Designing a minibinder against PRY1-like isoform X2

The target was protein PRY1-like isoform X2 from Macrosiphini aphids, possibly a single domain of it.

Target sequence: MALNDLSQNWANELAKRDVASHRPNNAYGENIYTIKSTEQVTELGIKAVNSWYNEIKYFDFQGSNDDMAASTKAFHFTQVIWKDSSELGVGASKSSKSGKLYVVCNYDPHGNIRSQFKDQVLQPSAGVP

The site spanned a target helix carrying V41, G45, I46, V49 and Y53, strands carrying L88, V90 and Y107, and loops around W82 and P124. A 63-residue minibinder started with its first helix across this surface.

Starting design: MRVELTVAGRRYEVELRRVEPPSDEDFRELVLIIYVIHDILKRQPGLAPFSDVEVKRLHYRLQ

Here is the predicted structure of the unmutated complex.
Amino acid sequence: MALNDLSQNWANELAKRDVASHRPNNAYGENIYTIKSTEQVTELGIKAVNSWYNEIKYFDFQGSNDDMAASTKAFHFTQVIWKDSSELGVGASKSSKSGKLYVVCNYDPHGNIRSQFKDQVLQPSAGVP
Amino acid sequence: MRVELTVAGRRYEVELRRVEPPSDEDFRELVLIIYVIHDILKRQPGLAPFSDVEVKRLHYRLQ
């Protein structure tokens, strides 16, 4: 199944319902972002991924796998950088009722597996050109 | 598909494999920038958060 089609179909459904919620029984990792904004679409794409990545502040790279699995506030971030999640689907849809944009990403294989955080979520090094 | 963008004042060229651009013009750039940022973060995660990103040229490899 194409991950893009799955992601787009869910984004369309969320925009129709005008509410953010995870796809029921989703076998893939899933990050959802919603915003009502008049900014250009490239800015909104940046905001979506930044919003997910900024949860890094809740992640303790020195913790155990159990500590990391309990830090659910960081789970958008950990899914974004999950080493083995090699496939990404992206969909986006705007609600005609509210004007809210819904961005849905699906990740295959899913991340956030309790026993694997230390192996899959690697501490970023400071990037210098 | 090849995408060019500027992130934090630096230019990147990213080749996206197994990605077809959406036909909907309104969201095409949004979807592509999200793909590109994920690809960059998987290779160089310390670059986030991204401030202003300008997608100056989109190159699609018609293969």

All structures and binding outcomes here came from computer prediction, and none was tested experimentally. Mutated positions always belong to the binder.

Mutant 1. Changing I to A at position 34, Y to Q at 35, P to R at 45 and G to E at 46 brought a large predicted loss. Binder I34 and Y35 had shared the target's V90, while P45 had rested on target P124. The mutant could not be placed reliably, and no single mutation could be blamed.

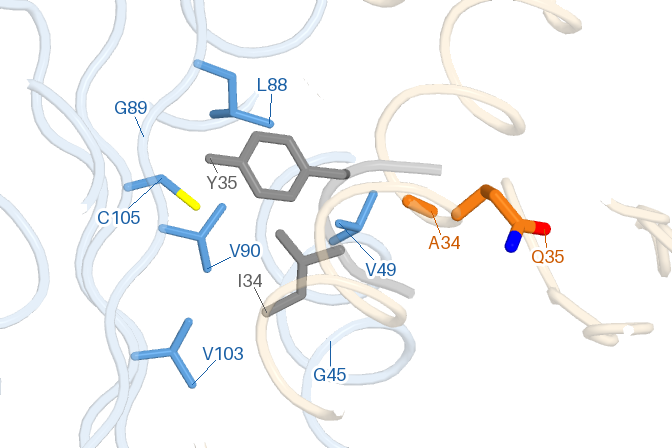
Positions 34 (I to A) and 35 (Y to Q) near target G45, V49, L88 and V90, with old side chains gray, new ones orange and target residues blue. In every panel, a dashed line is a polar contact in that particular model; only those that persist from model to model count as bonds in the text.

Mutant 2. With E to D at position 29 and F to L at 50, predicted affinity was essentially unchanged. The shorter D29 left target T42, and position 50 lost its backbone hydrogen bond to target N50. The binder shifted, and its T6 bonded to N50 instead, perhaps compensating. The starting design was retained.

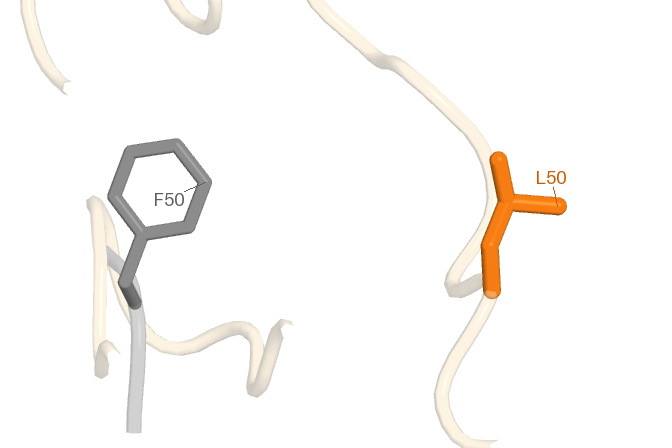
F to L at position 50, with the old binder overlaid on the new pose and no target residue close enough to draw.

Mutant 3. L to A at position 30 made no appreciable predicted difference and was not kept. Alanine still touched target V41 and L44 but gave up G45 and L101, while binder F27 gained contact with L44. The bulk of leucine seemed dispensable on this hydrophobic patch.

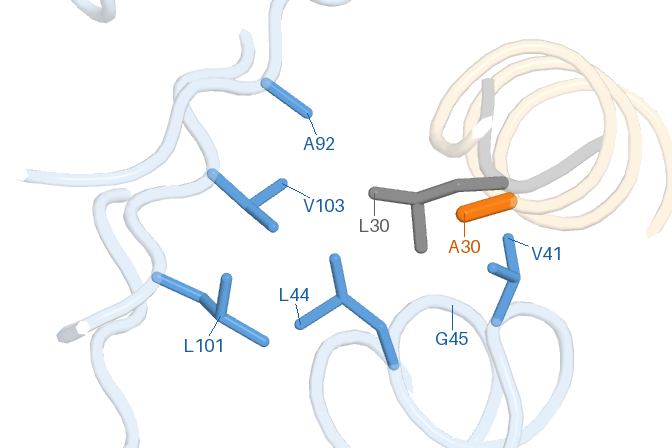
L to A at position 30 beside target V41, L44, G45 and L101.

Mutant 4. Together, R to K at position 11, V to A at 31, Y to S at 35 and K to Q at 42 were expected to hurt. Binder V31 and Y35 had covered target V90, and K42 had hydrogen-bonded to the backbone of target W82 and S85. Shortening all three may have removed too much support, but the placement was too uncertain to tell.

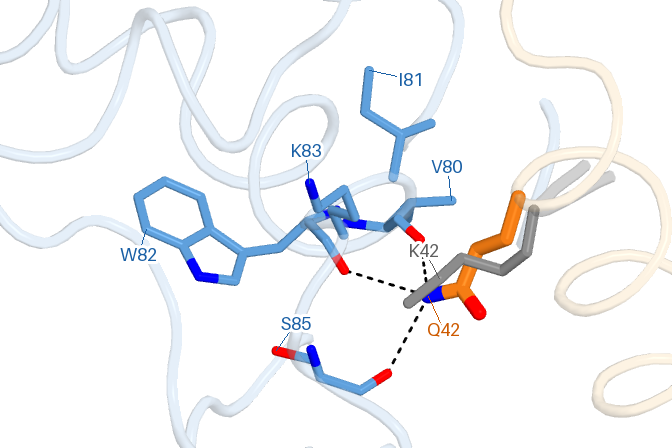
K to Q at position 42 near target W82, K83 and S85.

Mutant 5. P to R at position 45 increased predicted affinity, giving the best design so far. Proline had touched target P124 and bonded to Y53 through its backbone. In a shifted pose, arginine lay against target Y53, I81, L122 and P124, hydrogen-bonding to Y53 and the L122 backbone. Its long chain and polar tip probably suited this mix of nonpolar side chains and exposed backbone.

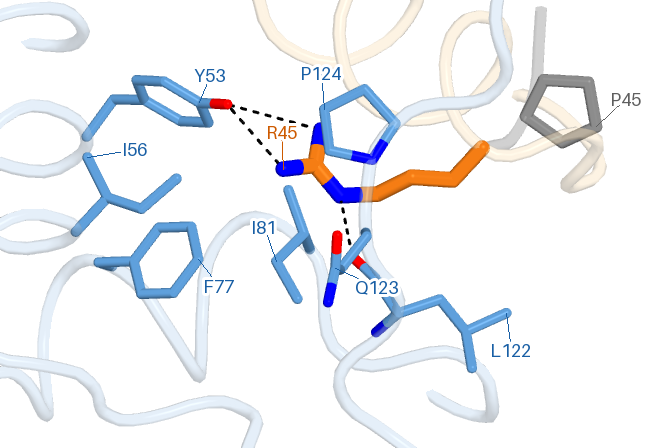
P to R at position 45 among target Y53, I81, L122 and P124, with the old binder overlaid on the new pose.

Mutant 6. L to M at position 30, Q to K at 44 and F to Y at 50 left the modelled interface about as good as before, and were dropped. M30 traded target L44 and G45 for L101, and K44 reached target V128. Position 50 already lay along target S85 to L88, and tyrosine added a hydrogen bond to the V80 backbone, without net benefit.

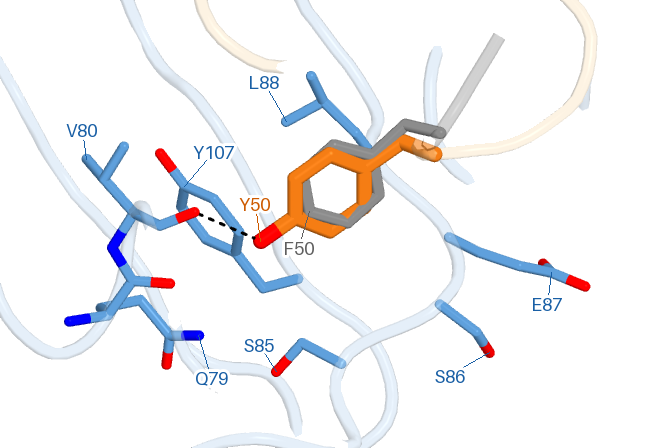
F to Y at position 50 near target V80, S85, L88 and Y107.

Mutant 7. Neither gain nor loss was predicted for F to K at position 27 with Y to N at 35, so neither was kept. K27 left the patch around target A92 and L101 to hydrogen-bond with Q8. N35 lost its bonds to target N4 and L88 and only grazed L88 and V90. Neither aromatic ring appeared essential, though the contacts did not explain this tolerance.

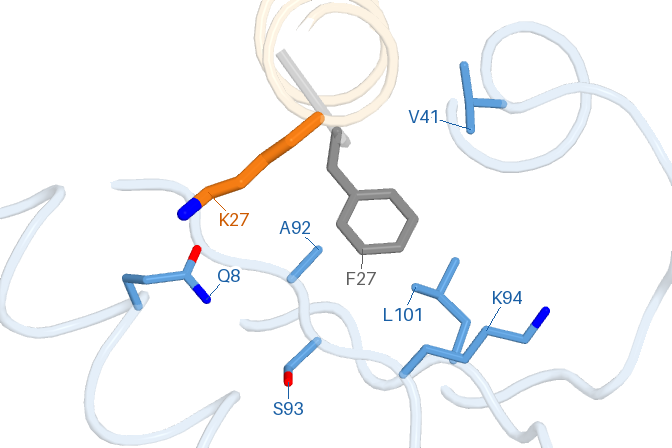
F to K at position 27, with target Q8, V41, A92 and L101.

Mutant 8. Combining T to S at position 6, I to E at 34, H to Y at 38 and Q to W at 44 sharply decreased predicted affinity. No trustworthy pose emerged. Binder I34 had faced nonpolar target V49 and V90, an unfavorable place to bury a charge. Binder H38 had nestled among target W52, V80 and L88, bonded to Y107, where tyrosine may have been too large. Neither explanation was tested alone.

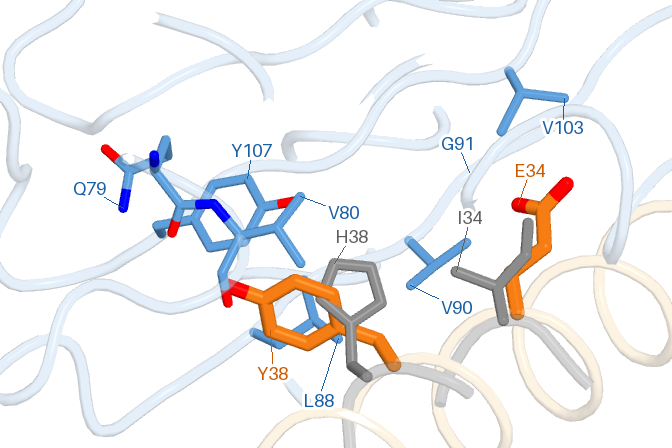
H to Y at position 38 and I to E at 34 near target V80, L88, V90 and Y107, with the mutant overlaid on the earlier pose.

Mutant 9. A predicted gain followed E to S at position 20, L to A at 30, I to A at 34 and E to S at 54, and all were carried forward. The alanines touched less of the target, A30 keeping L44 and A34 keeping V90, while neither serine made lasting contact. Binder F27 gained target L44 and K94, and binder S51 formed a backbone bond with target S86. Smaller side chains may have let the helix settle better, although A30 alone had been neutral.

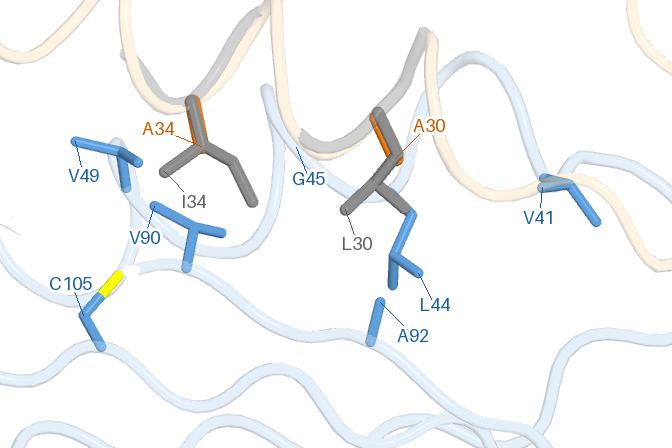
L to A at position 30 and I to A at 34, facing target L44, G45, V49 and V90.

Mutant 10. With Q to E at position 44, the design was predicted to bind more weakly. Glutamate preserved the backbone bond to target S125, added another and touched target V128. These contacts did not account for the decline.

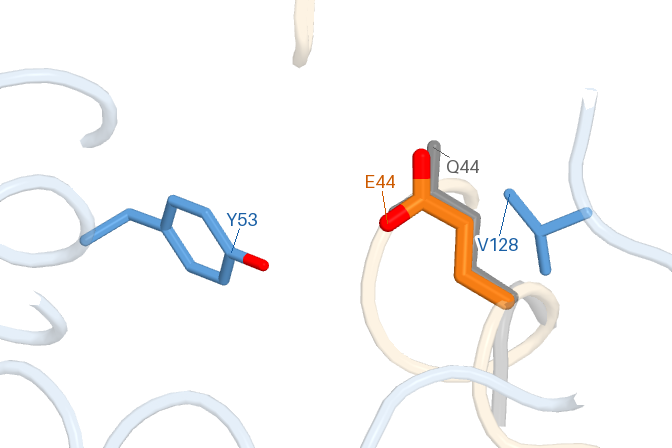
Q to E at position 44 near target Y53 and V128.

Mutant 11. G to L at position 46 made the modelled interface deteriorate greatly. Glycine had only brushed target S125, whereas L46 bonded to target Y53 through its backbone. The binder shifted, losing the contacts of its L5 and A8 with target I46 and Y53, and the bond from its Q44 to S125. In this sequence, the rearrangement apparently cost more than it returned.

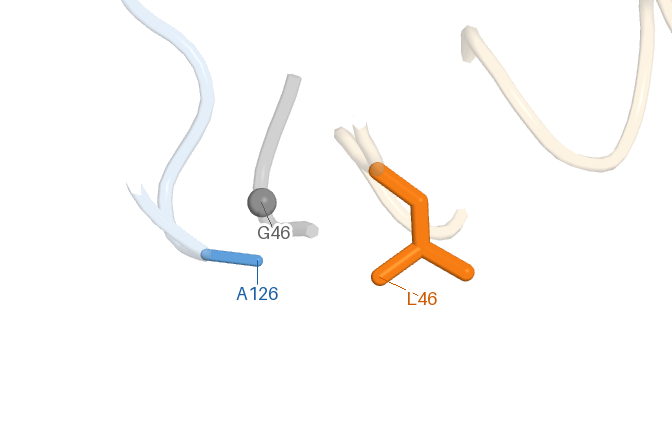
G to L at position 46 near target A126, with the old binder overlaid on the new pose.

Mutant 12. I to A at position 37, G to L at 46 and L to P at 47 produced a predicted loss. A37 kept target V49 but no longer reached I46, and P47 gave up leucine's packing against target K83 and L122. L46 again bonded to target Y53 in a shifted pose. Reduced hydrophobic contact may have contributed.

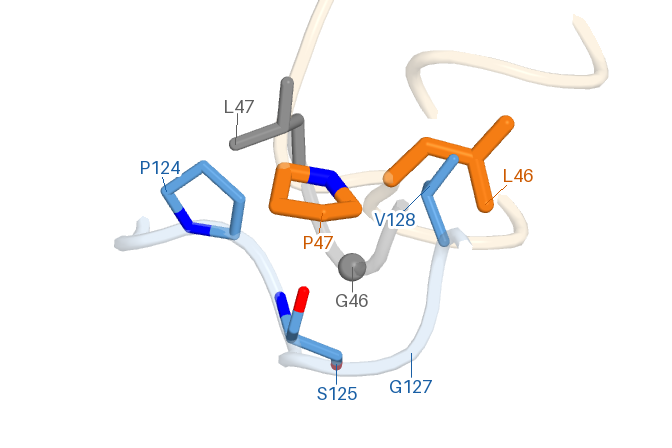
L to P at position 47 and G to L at 46 beside target P124, S125, G127 and V128, with the old binder overlaid on the new pose.

Mutant 13. D to R at position 26, Q to E at 44 and G to L at 46 were together expected to help, and this became the best design so far. Position 26 still only skimmed target V41. As the pose moved, L46 bonded to target Y53 and packed against P129, binder L47 met target P124, and binder R45 exchanged its bond to Y53 for bonds to the Q123 and S125 backbone. Since E44 and L46 had each been unfavorable alone, the benefit seemed to depend on the combination.

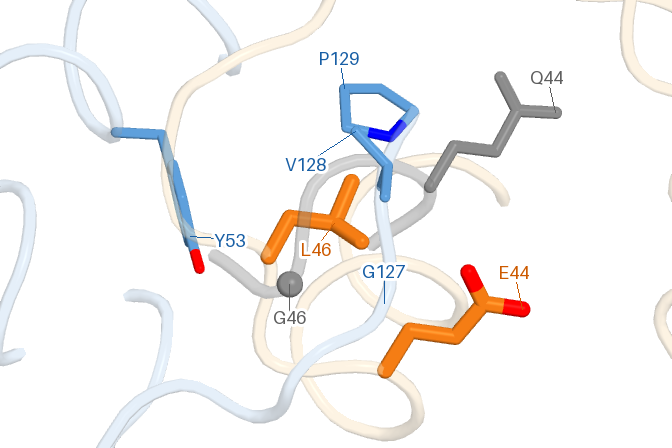
G to L at position 46 and Q to E at 44 near target Y53, V128 and P129, with the old binder overlaid on the new pose.

Mutant 14. Predicted affinity fell steeply with E to D at position 29, I to A at 37 and L to P at 47. D29 nearly lost target T42, A37 lost I46 and P47 lost P124. The binder shifted and its F50 left target P129, so contact had thinned on both the target's helix and its loop.

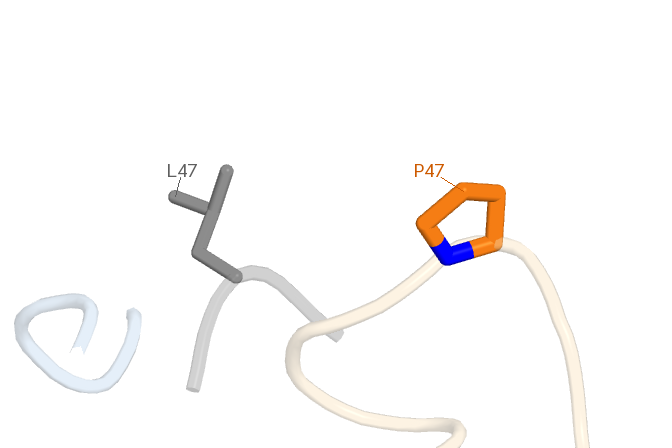
L to P at position 47, with the old binder overlaid on the new pose and no target residue within drawing range.

Mutant 15. I to L at position 33 was predicted to weaken binding substantially. Leucine kept target I46 but lost T42, which binder E29 also left. The different branching may have fitted less well in this sequence, though the contact changes were modest for such a drop.

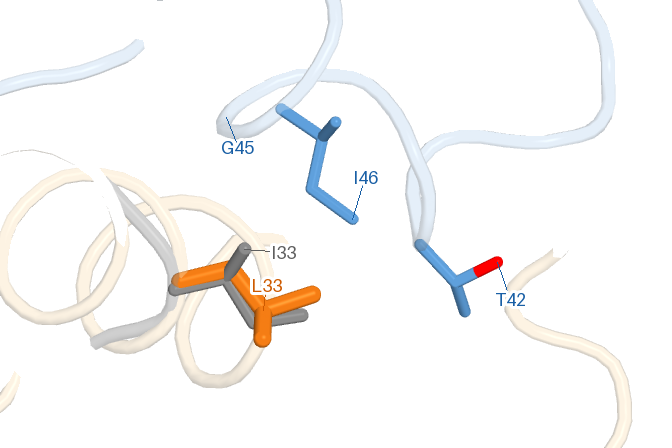
I to L at position 33 facing target T42, G45 and I46.

Mutant 16. Pairing I to A at position 37 with L to P at 47 caused a large predicted loss. The original side chains had packed against target I46 and V49, and against P124, respectively, and the mutant had no dependable pose. Every mutant carrying this pair fared worse, suggesting that at least one of the two larger side chains mattered.

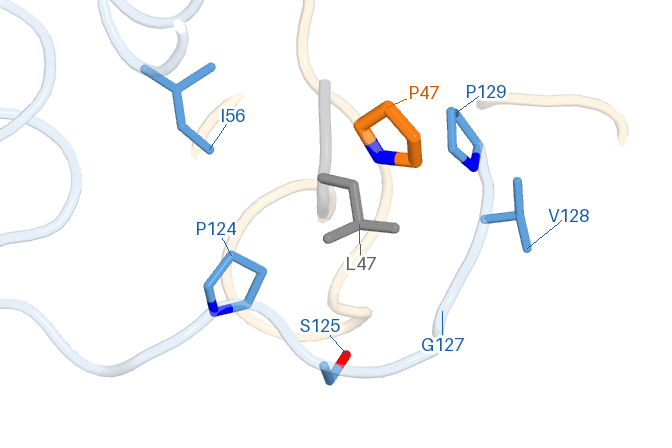
L to P at position 47 near target I56, P124 and P129, with the mutant overlaid on the earlier pose.

Mutant 17. With P to L at position 21 and I to L at 33, the design was predicted to bind more tightly, and both were kept. L33 again touched target I46 without T42, and loop position 21 had no lasting target contact before or after. Comparison with mutant 15 pointed to L21 as the difference, perhaps through loop flexibility, but the contacts offered no explanation.

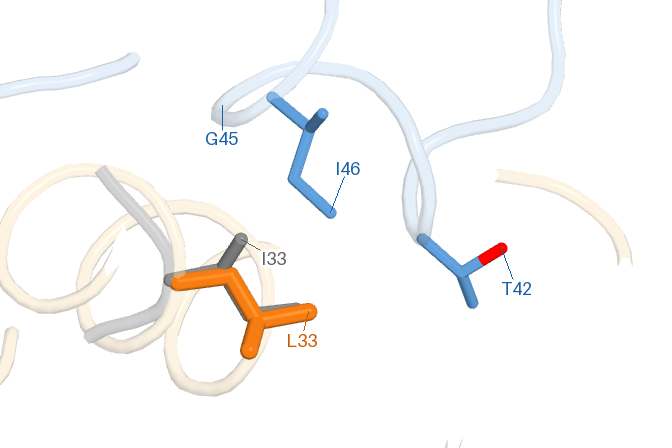
I to L at position 33 beside target T42, G45 and I46.

Mutant 17 was the best design overall, with a confidently modelled interface and a large predicted gain over the start. It carried S20, L21, R26, A30, L33, A34, E44, R45, L46 and S54.

Final design: MRVELTVAGRRYEVELRRVSLPSDERFREAVLLAYVIHDILKRERLLAPFSDVSVKRLHYRLQ

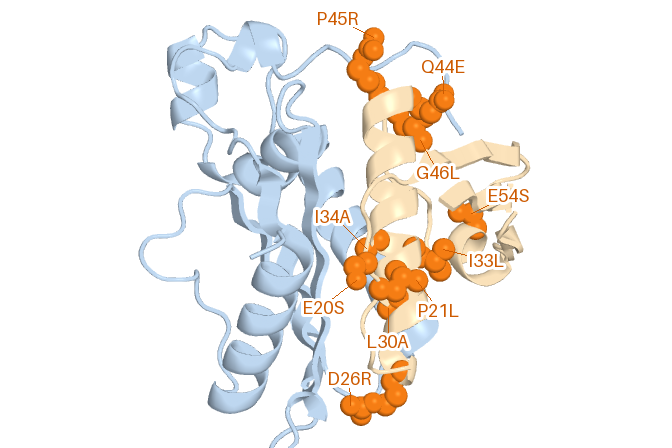
The final complex, with the target pale blue, the binder pale orange and side chains that differ from the start as orange spheres.

The predictions favored a binder helix with a nonpolar face: alanines at 30 and 34 against target L44, G45 and V90, and larger aliphatic residues at 33 and 37 against target I46 and V49. Binder H38 remained bonded to target Y107, and K42 to the backbone around target W82, although neither was mutated alone. F27 and Y35 made broad contacts but could be replaced together.

The clearest single preference was arginine at 45, reaching the target loop from L122 to S125. Leucines at binder 46 and 47 met target P129 and P124, but L46 was favorable only alongside R26 and E44, and L33 only alongside L21. The predictions argued against making the mutations at 33, 44 or 46 in isolation, against pairing A37 with P47 and, more tentatively, against a charge at 34 or a larger ring at 38.